Side-chain swaps in a minibinder modelled against a Corynebacterium DNA alkylation repair enzyme

A tryptophan amid lysines and arginines marks the site studied here on a DNA alkylation repair enzyme from Corynebacterium. The binder was a 90-residue miniprotein with four helices. All complexes were computer models, and all outcomes are predictions drawn from them rather than measurements.

Target sequence (possibly a single domain): MTAATVRAALEPLANPADAQAMSTYMRNHFPFLGIKTPGRREATKELIRSWRGREPAEVCNLAEELWAQEEREFHYVACDLLRAYKGELGVSWLAALVTTNSWWDTVDALAKVVGKRASPRDMRAWSRTDNLWLRRVSVIHQLGFKEKTDPLLLAEMIDAANGTGEFFLNKAIGWALRDYARTEPEWVQRFVEQHDLAPLARREALKGLAGNRKA

Starting binder: QELSEEEREWLQWMEEVLQEVGARGPDFVIDILADQLAMELYFEEDDEDDEDELDVQDALYEKGEEKLREFLEENGGNEQALFKLAFWLR

Co-folded model of the target and the binder:
């Protein structure tokens, strides 16, 4: 199965007006076919499901073929494939995807894939790079870990990203703290009090504390 | 609260782009935001060994879409409420 097979499934669904609007929303970084998520997933779901048992090299090869396409929906199909895959995926290989065709939509989708596989050593290395998106993943890779969160690692990743003035890093810091506040609100409160967070990151973190009530 | 110059530029651009895209109607904006909300929900959900990941992804998108439509109704059909929500989801 190749990217050409995926293209054949997707092209009949193309909508040029939606394509332009989707591209505008992504700051015109990428062309789109104009396929909304339900249609994209319906057209590709059984193809992806048939790949769950494939060897890592086959899955990586298909993902790379999809990543090489111009239209953004192919990148989303690759993300869907990788999110569904349970086998081994190299963290250095995932870094190559995170740093290629990068925008928040694919980077955040890949962050969950990374979080299931990366070590603290990997994330420390990513936090020290010049790449905005690797640094964002280092901050958010523990989203949803709840009680399994390593709070010292979380603090370290936030400290490495704080103070840069980068919008997407400040949002990532706020998101990670908002999420962890669901599990450890007192820890997050002390962290916000003890660190000079960028205003946007602080504001987002405090929303988690104000609205943090367990159901 | 003071935002950096970069943060203000991003906010302004995001609001302008969402107004432009939102002119296509609430269903289009909801589709874009449902994906973003589904990602946040995806991080919050525990992995279940016996669940099909692809079915989970579909269910989370539907849950996100439902929440956004409820939000829109609670705000009297005011699409501007969706635009502000879009900024704070990311």
């Amino acid at each position: 199965m190749t990217a050409a097979t995926v293209r054949a499934a997707l092209e009949p669904l193309a909508n040029p007006a939606d394509a332009q609007a989707m591209s505008t929303y992504m700051r015109n970084h990428f062309p789109f076919l104009g396929i909304k998520t339900p249609g994209r997933r319906e057209a590709t779901k059984e193809l992806i499901r048939s790949w769950r048992g494939r060897e890592p090299a086959e899955v990586c090869n298909l993902a790379e073929e999809l990543w090489a396409q111009e239209e953004r929906e192919f990148h989303y199909v690759a993300c869907d494939l990788l999110r569904a895959y349970k086998g081994e995926l190299g963290v250095s290989w995932l870094a190559a995807l995170v740093t290629t065709n990068s925008w928040w939509d694919t980077v955040d989708a890949l962050a969950k894939v990374v979080g299931k596989r990366a070590s603290p050593r990997d994330m420390r290395a990513w936090s020290r790079t010049d790449n905005l998106w690797l640094r964002r993943v280092s901050v958010i890779h523990q989203l949803g870990f709840k009680e399994k969160t390593d709070p010292l690692l979380l603090a370290e990743m936030i400290d490495a990203a704080n103070g840069t003035g980068e919008f997407f890093l400040n949002k990532a810091i706020g998101w990670a703290l908002r999420d962890y506040a669901r599990t450890e609100p007192e820890w997050v409160q002390r962290f916000v009090e003890q660190h000079d967070l960028a205003p946007l990151a602080r504001r987002e973190a405090l929303k988690g504390l104000a609205g943090n009530r367990k159901a | 609260q003071e935002l950096s110059e970069e943060e203000r530029e991003w906010l302004q651009w995001m609001e302008e782009v969402l107004q432009e895209v939102g002119a296509r109607g609430p269903d289009f904006v909801i589709d874009i935001l449902a994906d973003q909300l589904a990602m946040e929900l995806y991080f919050e959900e525990d992995d279940e060994d016996d669940e099909d990941e692809l079915d989970v992804q579909d269910a989370l998108y539907e849950k996100g879409e439902e929440k956004l439509r409820e939000f829109l109704e609670e705000n009297g059909g005011n699409e501007q409420a969706l635009f502000k929500l879009a900024f704070w989801l990311r």

Each variant was built on the best design so far, called the parent sequence, and compared with it. Swaps always refer to the binder, and three-letter names to the target unless marked otherwise. Because swaps came in groups, the reasons offered are inferences.

The first variant combined E2Y, F28H and E40Q. Position 2 had no steady partner, while in helix 2 the phenylalanine lay against Asp18, Ala21, Met22 and Lys36, and the glutamate rested on Trp175 and paired with Arg178. The modelled interface deteriorated. Histidine hydrogen-bonded to Lys36 but left Met22, and glutamine kept Trp175 but lost the salt bridge, a plausible cost of removing the charge.

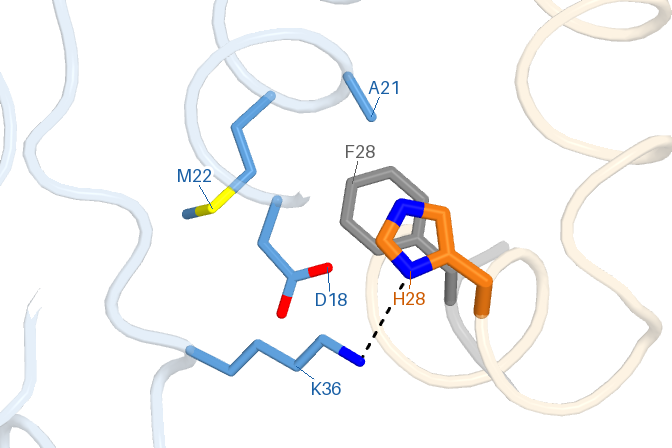
F28H beside Asp18, Ala21, Met22 and Lys36, with the old side chain gray, the new one orange and target residues blue. These views use one predicted model apiece and draw its polar contacts as dashes; the text counts only contacts that most of the models share.

F28I, D31Y and E53V changed that same phenylalanine, a nearby aspartate touching Lys36, and a helix 3 glutamate against Arg83 and Ala84. This variant came out ahead in the prediction and became the parent sequence. Isoleucine kept Asp18 and Ala21, and valine kept Arg83. Tyrosine covered Met22, Lys36 and Thr37 and hydrogen-bonded to Thr37, perhaps taking over surface the phenylalanine had vacated while adding a polar anchor.

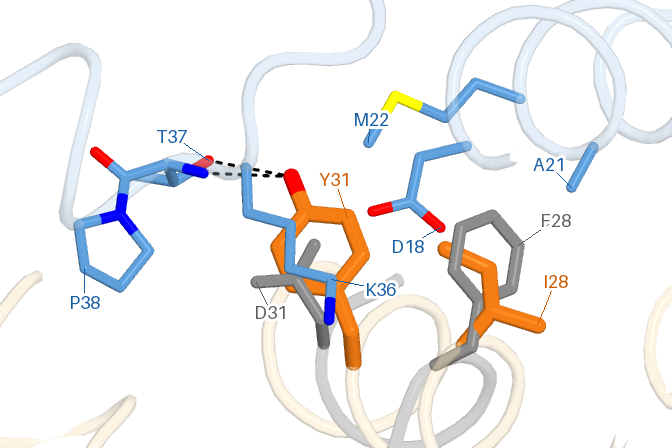
F28I and D31Y with Asp18, Ala21, Met22, Lys36 and Thr37.

Y42M, D49E and D52E altered a helix 2 tyrosine lying on Arg83 and Lys112, and loop aspartates that grazed Lys86 and paired with Arg49, respectively. The prediction was essentially unchanged, and the parent sequence was kept. All three contacts faded, although a new salt bridge from binder Asp47 to Lys112 may have compensated.

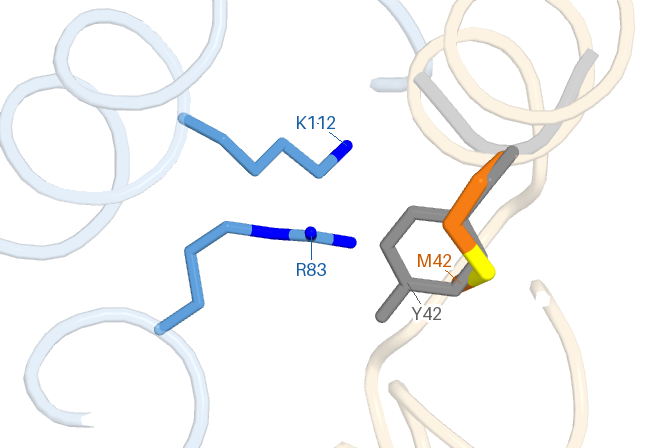
Y42M next to Arg83 and Lys112.

E7V, L11E, D58S and R90V replaced helix 1 residues touching Asn170 and Leu200 (position 7) and Phe167 (11), a helix 3 aspartate paired with Arg41 and Lys45, and a terminal residue with a backbone hydrogen bond to Lys171. The set was computed to be unfavorable. The new glutamate paired with Arg203, which apparently did not repay the lost Asn170 hydrogen bond, Phe167 packing and salt bridges at 58.

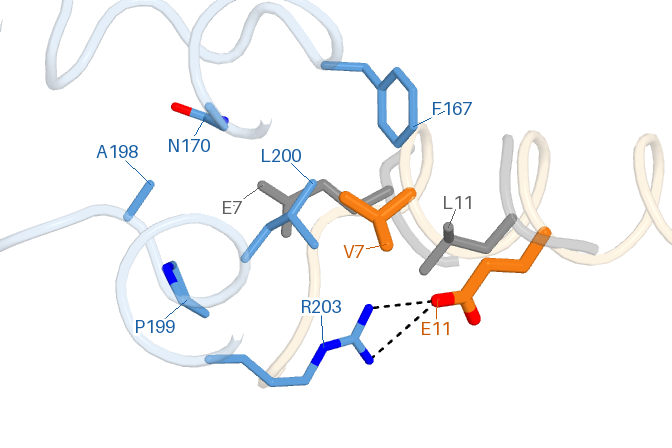
E7V and L11E with Phe167, Asn170, Leu200 and Arg203.

In R24F, I32K and M39Q, the old arginine and methionine only brushed Ala17 and Asp105, while the helix 2 isoleucine sat against Tyr25. The variant fell far behind, and no reliable binding arrangement was predicted. Forcing a charge into the nonpolar contact with Tyr25 is one possible cause.

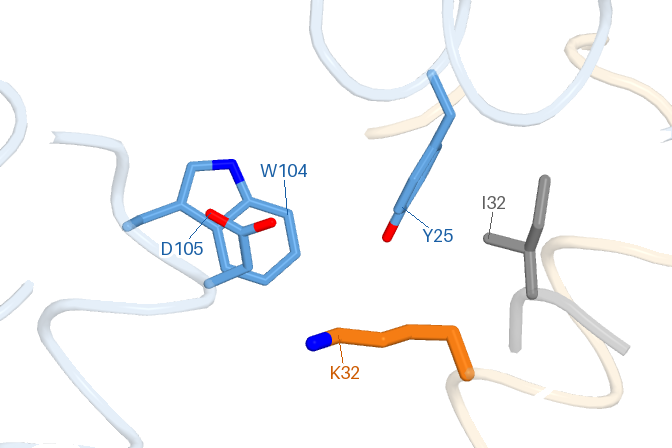
I32K near Tyr25, Trp104 and Asp105.

L3Q, E44L and F87L changed a leucine on Leu200 and Arg203, a helix 2 glutamate bonded to Trp175 and Arg182 but close to the like-charged Asp179, and a phenylalanine grazing Arg203. The modelled interface held level, and the swaps were not kept. The terminal contacts weakened, while leucine at 44 lay against Asp179 and Arg182, possibly offsetting lost bonds by relieving repulsion.

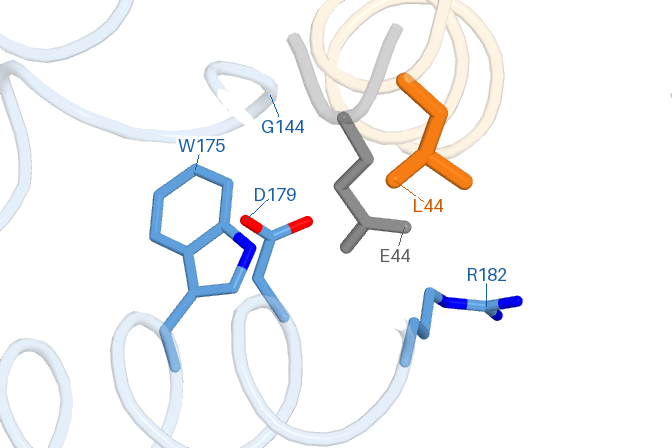
E44L with Trp175, Asp179 and Arg182.

I28R, F43I, D47E and Y61V came next. Position 28 had touched Asp18 and Ala21; 43, at the end of helix 2, Asp108, Ala109, Lys112 and Trp175; 47, Lys116; and 61, Pro38. The prediction was strongly unfavorable, with no dependable placement of the binder. Several packing contacts were altered at once, so the cause could not be singled out.

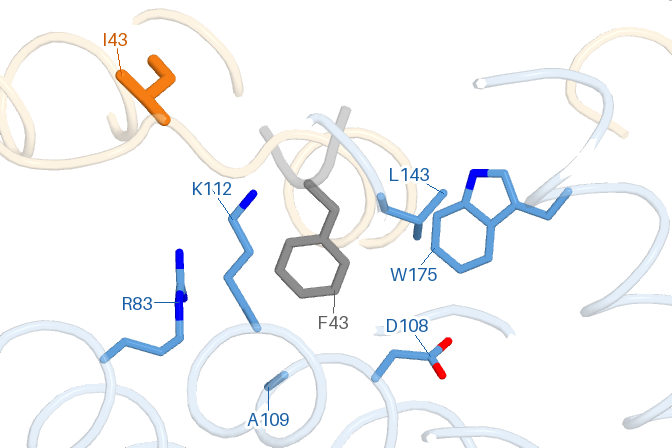
F43I laid onto the parent's pose, with Asp108, Ala109, Lys112 and Trp175.

I32T, D55K and Q57D replaced the isoleucine on Tyr25 and, in helix 3, an aspartate paired with Lys45 and Arg49 and a glutamine hydrogen-bonded to Arg41 and Arg83. The modelled interface deteriorated sharply, leaving the binder's position uncertain. A lysine facing basic residues would probably be repelled, and threonine offers Tyr25 less nonpolar surface.

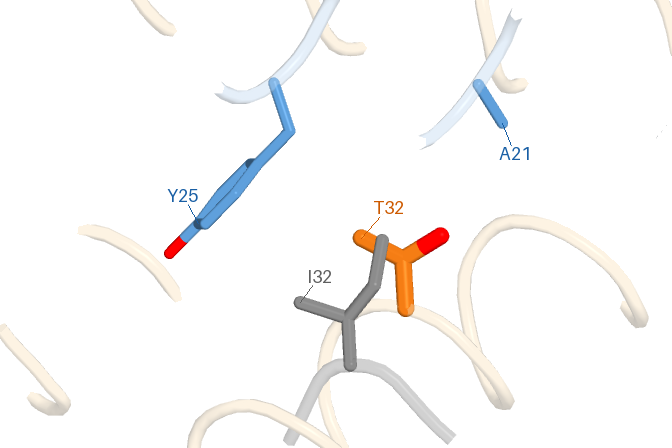
I32T beside Ala21 and Tyr25.

D46N, D47E, L54F and F87Y altered loop aspartates near Lys146 and paired with Lys116, a helix 3 leucine among Arg41, Ile48 and Asp80, and the phenylalanine near Arg203. The variant came out behind in the prediction. The glutamate switched to Lys148, and the ring at 54 gained Arg83 but lost Ile48 and the backbone hydrogen bond to Arg41, suggesting a poorer fit than leucine.

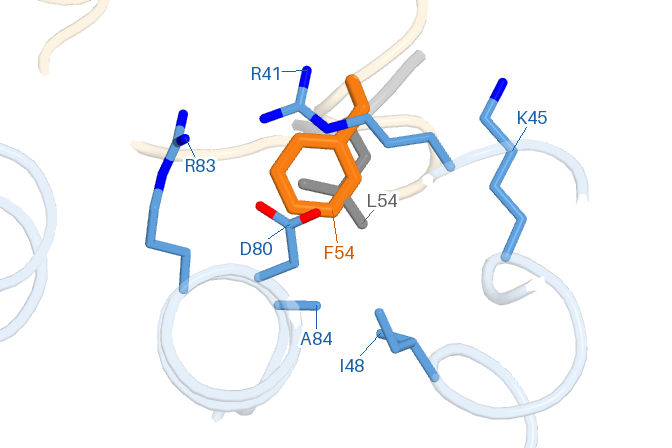
L54F among Arg41, Ile48, Asp80 and Arg83.

With E7R, E20P, D35R and D47L, the old residues had contacted Asn170 and Leu200, Thr24 (lightly), Thr37 and Lys116, in that order. The result was computed to be highly unfavorable, and no trustworthy complex emerged. Stripping acids and adding arginines probably suited this basic site poorly, and proline may have disrupted helix 1.

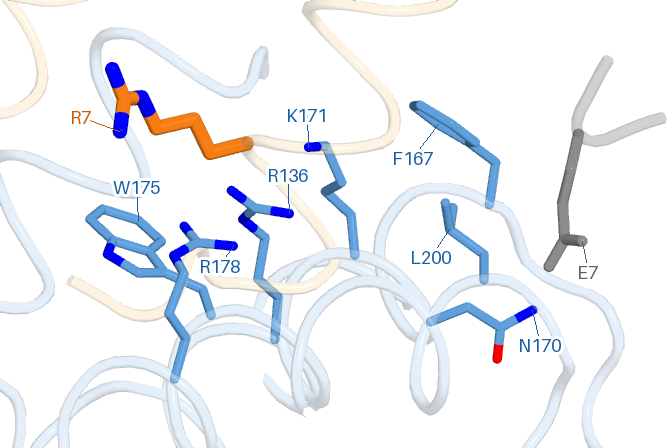
E7R laid onto the parent's pose, with Asn170, Lys171, Arg178 and Leu200.

E2K, Y31E, E44H and D55W replaced a glutamate skimming Pro199, the tyrosine on Met22, Lys36 and Thr37, and the acids paired with Arg182 and with Lys45 and Arg49. This variant also landed far behind, without a credible modelled pose. Since leucine had been tolerated at 44, losing the tyrosine or the acid at 55 seems a likelier cause than losing the Arg182 salt bridge.

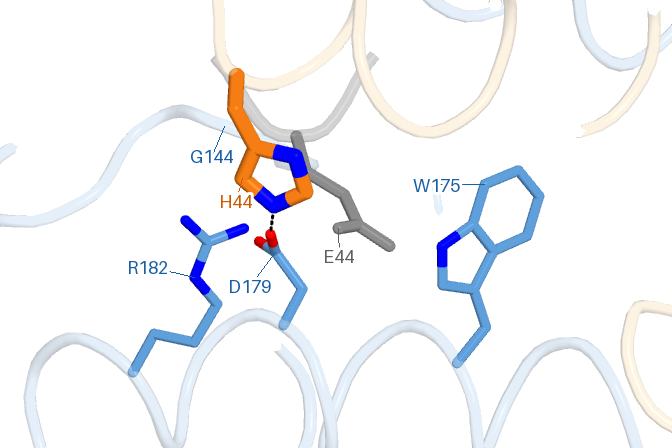
E44H near Trp175, Asp179 and Arg182.

E44M, E48D and R90Q changed the glutamate by Trp175 and Arg182, a loop residue grazing Lys148, and the terminal arginine at Lys171. The prediction stayed about even, and the parent sequence stood. Methionine lay along Asp179 and Arg182, again suggesting that charge at 44 was dispensable. Glutamine kept the Lys171 backbone bond and added a hydrogen bond to Tyr25.

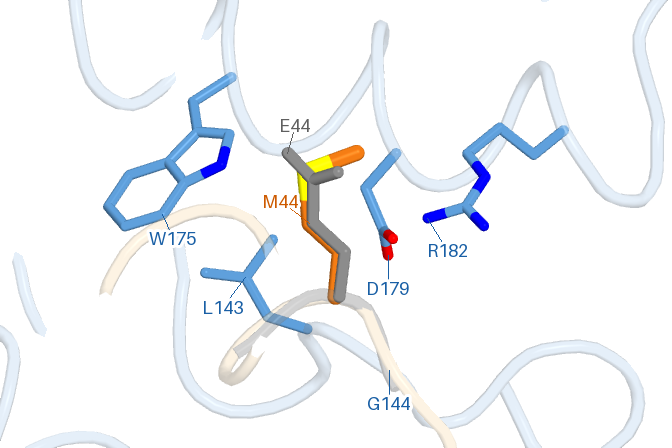
E44M with Trp175, Asp179 and Arg182.

F43L, V56R, W88R and R90Q altered the phenylalanine against Asp108, Ala109, Lys112 and Trp175, a valine with no steady partner, a tryptophan brushing Lys207, and the arginine at Lys171. The modelled interface improved, and this became the parent sequence. Leucine kept all but Ala109, which binder Met39 picked up. Arginine at 88 made a backbone hydrogen bond to Lys207, while 56 stayed free. As R90Q had appeared in a neutral variant, a better fit at 43 or the new bond may have mattered more.

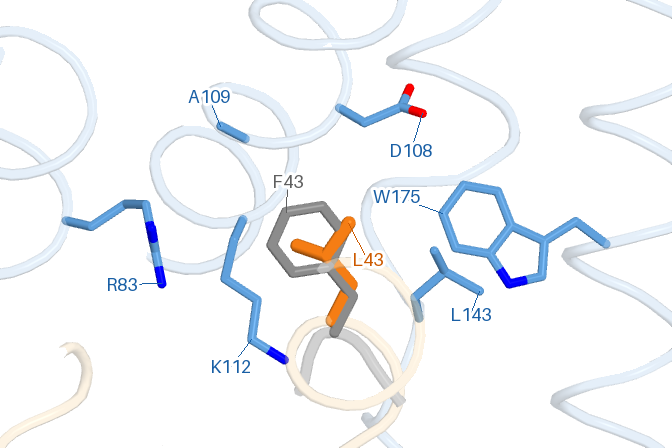
F43L among Asp108, Ala109, Lys112 and Trp175.

E40L, L43Y and L54Y replaced the glutamate at Trp175 and Arg178, the new leucine on Asp108, Lys112 and Trp175, and the leucine among Arg41, Ile48 and Asp80. The variant came out far behind in the prediction. The Arg178 salt bridge disappeared, and the tyrosines lost Lys112 and Ile48, respectively, perhaps because their bulk shifted the helices.

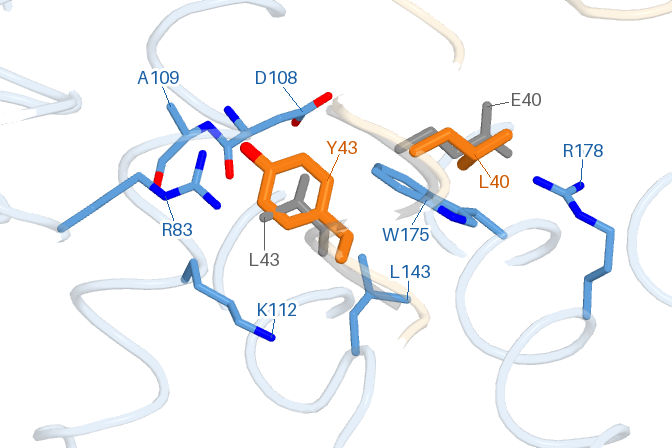
L43Y and E40L with Asp108, Lys112, Trp175 and Arg178.

D35E, Y42E and D47E placed glutamates where the binder had hydrogen-bonded to Thr37, leaned on Arg83 and Lys112, and paired with Lys116. The combination was computed to be unfavorable. Position 35 kept its bond and 42 paired with Arg83, but 42 left Lys112 and 47 lost its salt bridge. Placement of an acid seemed to matter as well as its charge.

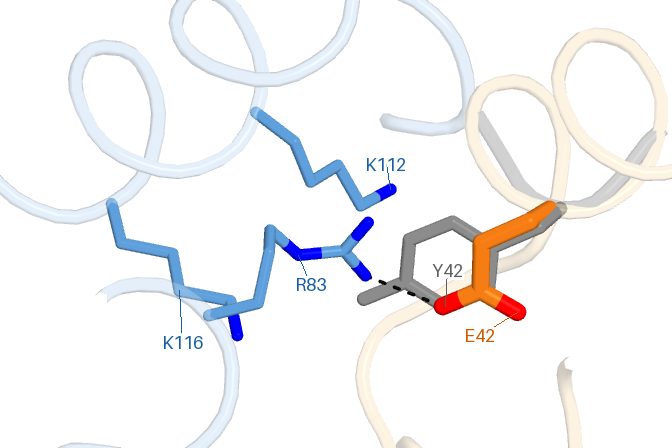
Y42E with Arg83, Lys112 and Lys116.

L3G, E6T, D52I and D58F changed a leucine grazing Arg203, a helix 1 glutamate hydrogen-bonded to Phe167 and Asn170, and the aspartates paired with Arg49 and Arg52 and with Arg41 and Lys45. The modelled interface deteriorated greatly. Threonine bonded to the Gly165 backbone instead, positions 3 and 52 lost contact, and phenylalanine lay on Pro38 and Arg41. Packing apparently could not replace the salt bridges.

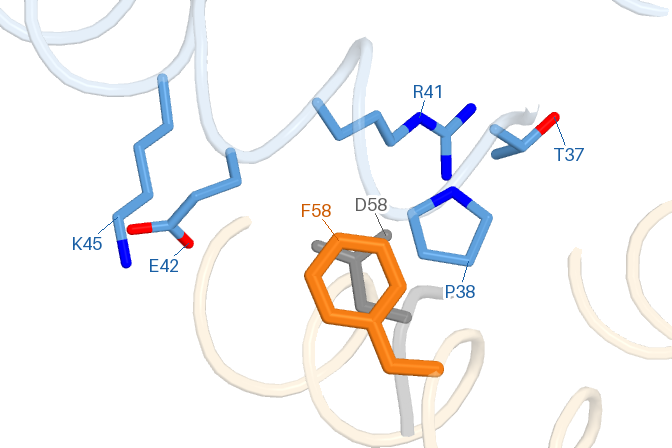
D58F beside Pro38, Arg41 and Lys45.

W13F, R24K, Q57M and D58K replaced helix 1 residues against Arg27 and Ala17, the glutamine bonded to Arg41 and Arg83, and the aspartate paired with Arg41 and Lys45. The prediction was strongly unfavorable. Phenylalanine kept Arg27 and reached Tyr25, but binder Trp10 left Phe167 and Phe168. Methionine merely rested on Arg41, and lysine at 58 lost contact, probably through repulsion.

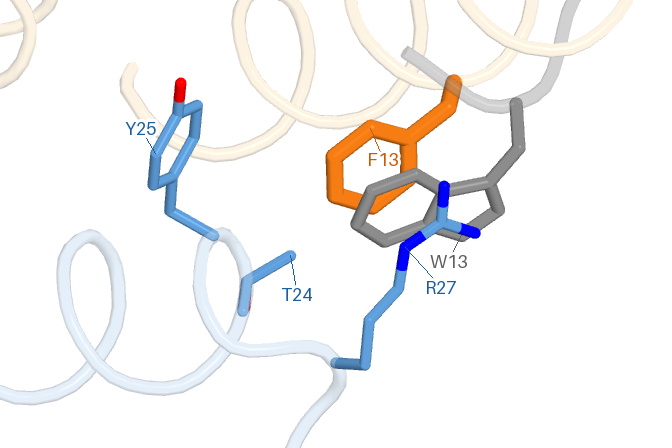
W13F with Thr24, Tyr25 and Arg27.

L11Y, E40P and L54I altered a leucine brushing Arg203, the glutamate at Trp175 and Arg178, and the leucine among Arg41, Ile48 and Asp80. This variant fell far behind in the prediction. Tyrosine reached Phe167, but proline gave up Arg178 and may have distorted helix 2. Isoleucine made no steady contact, suggesting that position 54 needed leucine's shape as well as its hydrophobicity.

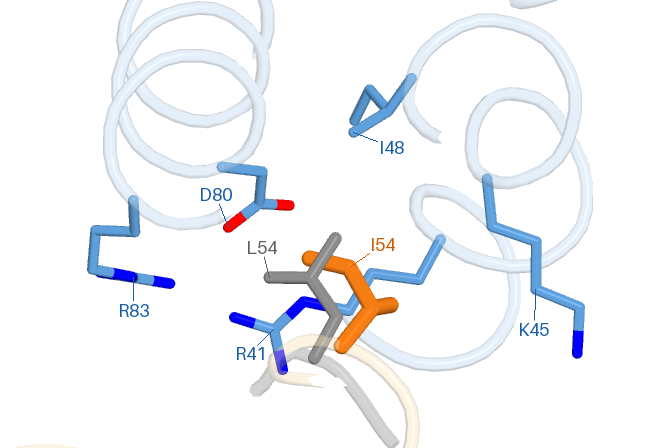
L54I near Arg41, Ile48 and Asp80.

The best design overall carried F28I, D31Y, F43L, E53V, V56R, W88R and R90Q. It came out ahead of the starting binder, with a confidently predicted interface.

Final binder: QELSEEEREWLQWMEEVLQEVGARGPDIVIYILADQLAMELYLEEDDEDDEDVLDRQDALYEKGEEKLREFLEENGGNEQALFKLAFRLQ

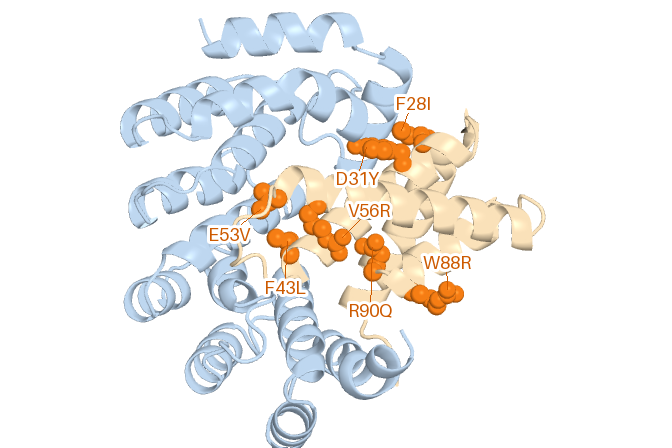
The final complex, with the target pale blue, the binder pale orange and side chains that differ from the start as orange spheres.

For this target, the predictions favored nonpolar packing combined with well-placed acids. On the binder, that meant tyrosine at 31 against Met22 and Thr37, isoleucine at 32 on Tyr25, leucine at 43 by Trp175, and leucine at 54 by Ile48. The preferred polar residues were glutamate at 40 for Arg178, aspartate at 47 for Lys116, aspartates at 55 and 58 and glutamine at 57 for the basic patch around Arg41 and Lys45, and glutamates at 6 and 7 near Asn170 and Leu200. Binder Trp10, never swapped, lay against Phe167 and Phe168 in the final model, while positions 44, 87 and 90 appeared tolerant. Although no swap was tested alone, the predictions argued against neutralizing or reversing the paired acids at 40, 55 and 58, polar residues at 32, tyrosine or isoleucine at 43, aromatic rings or isoleucine at 54, and proline within the helices.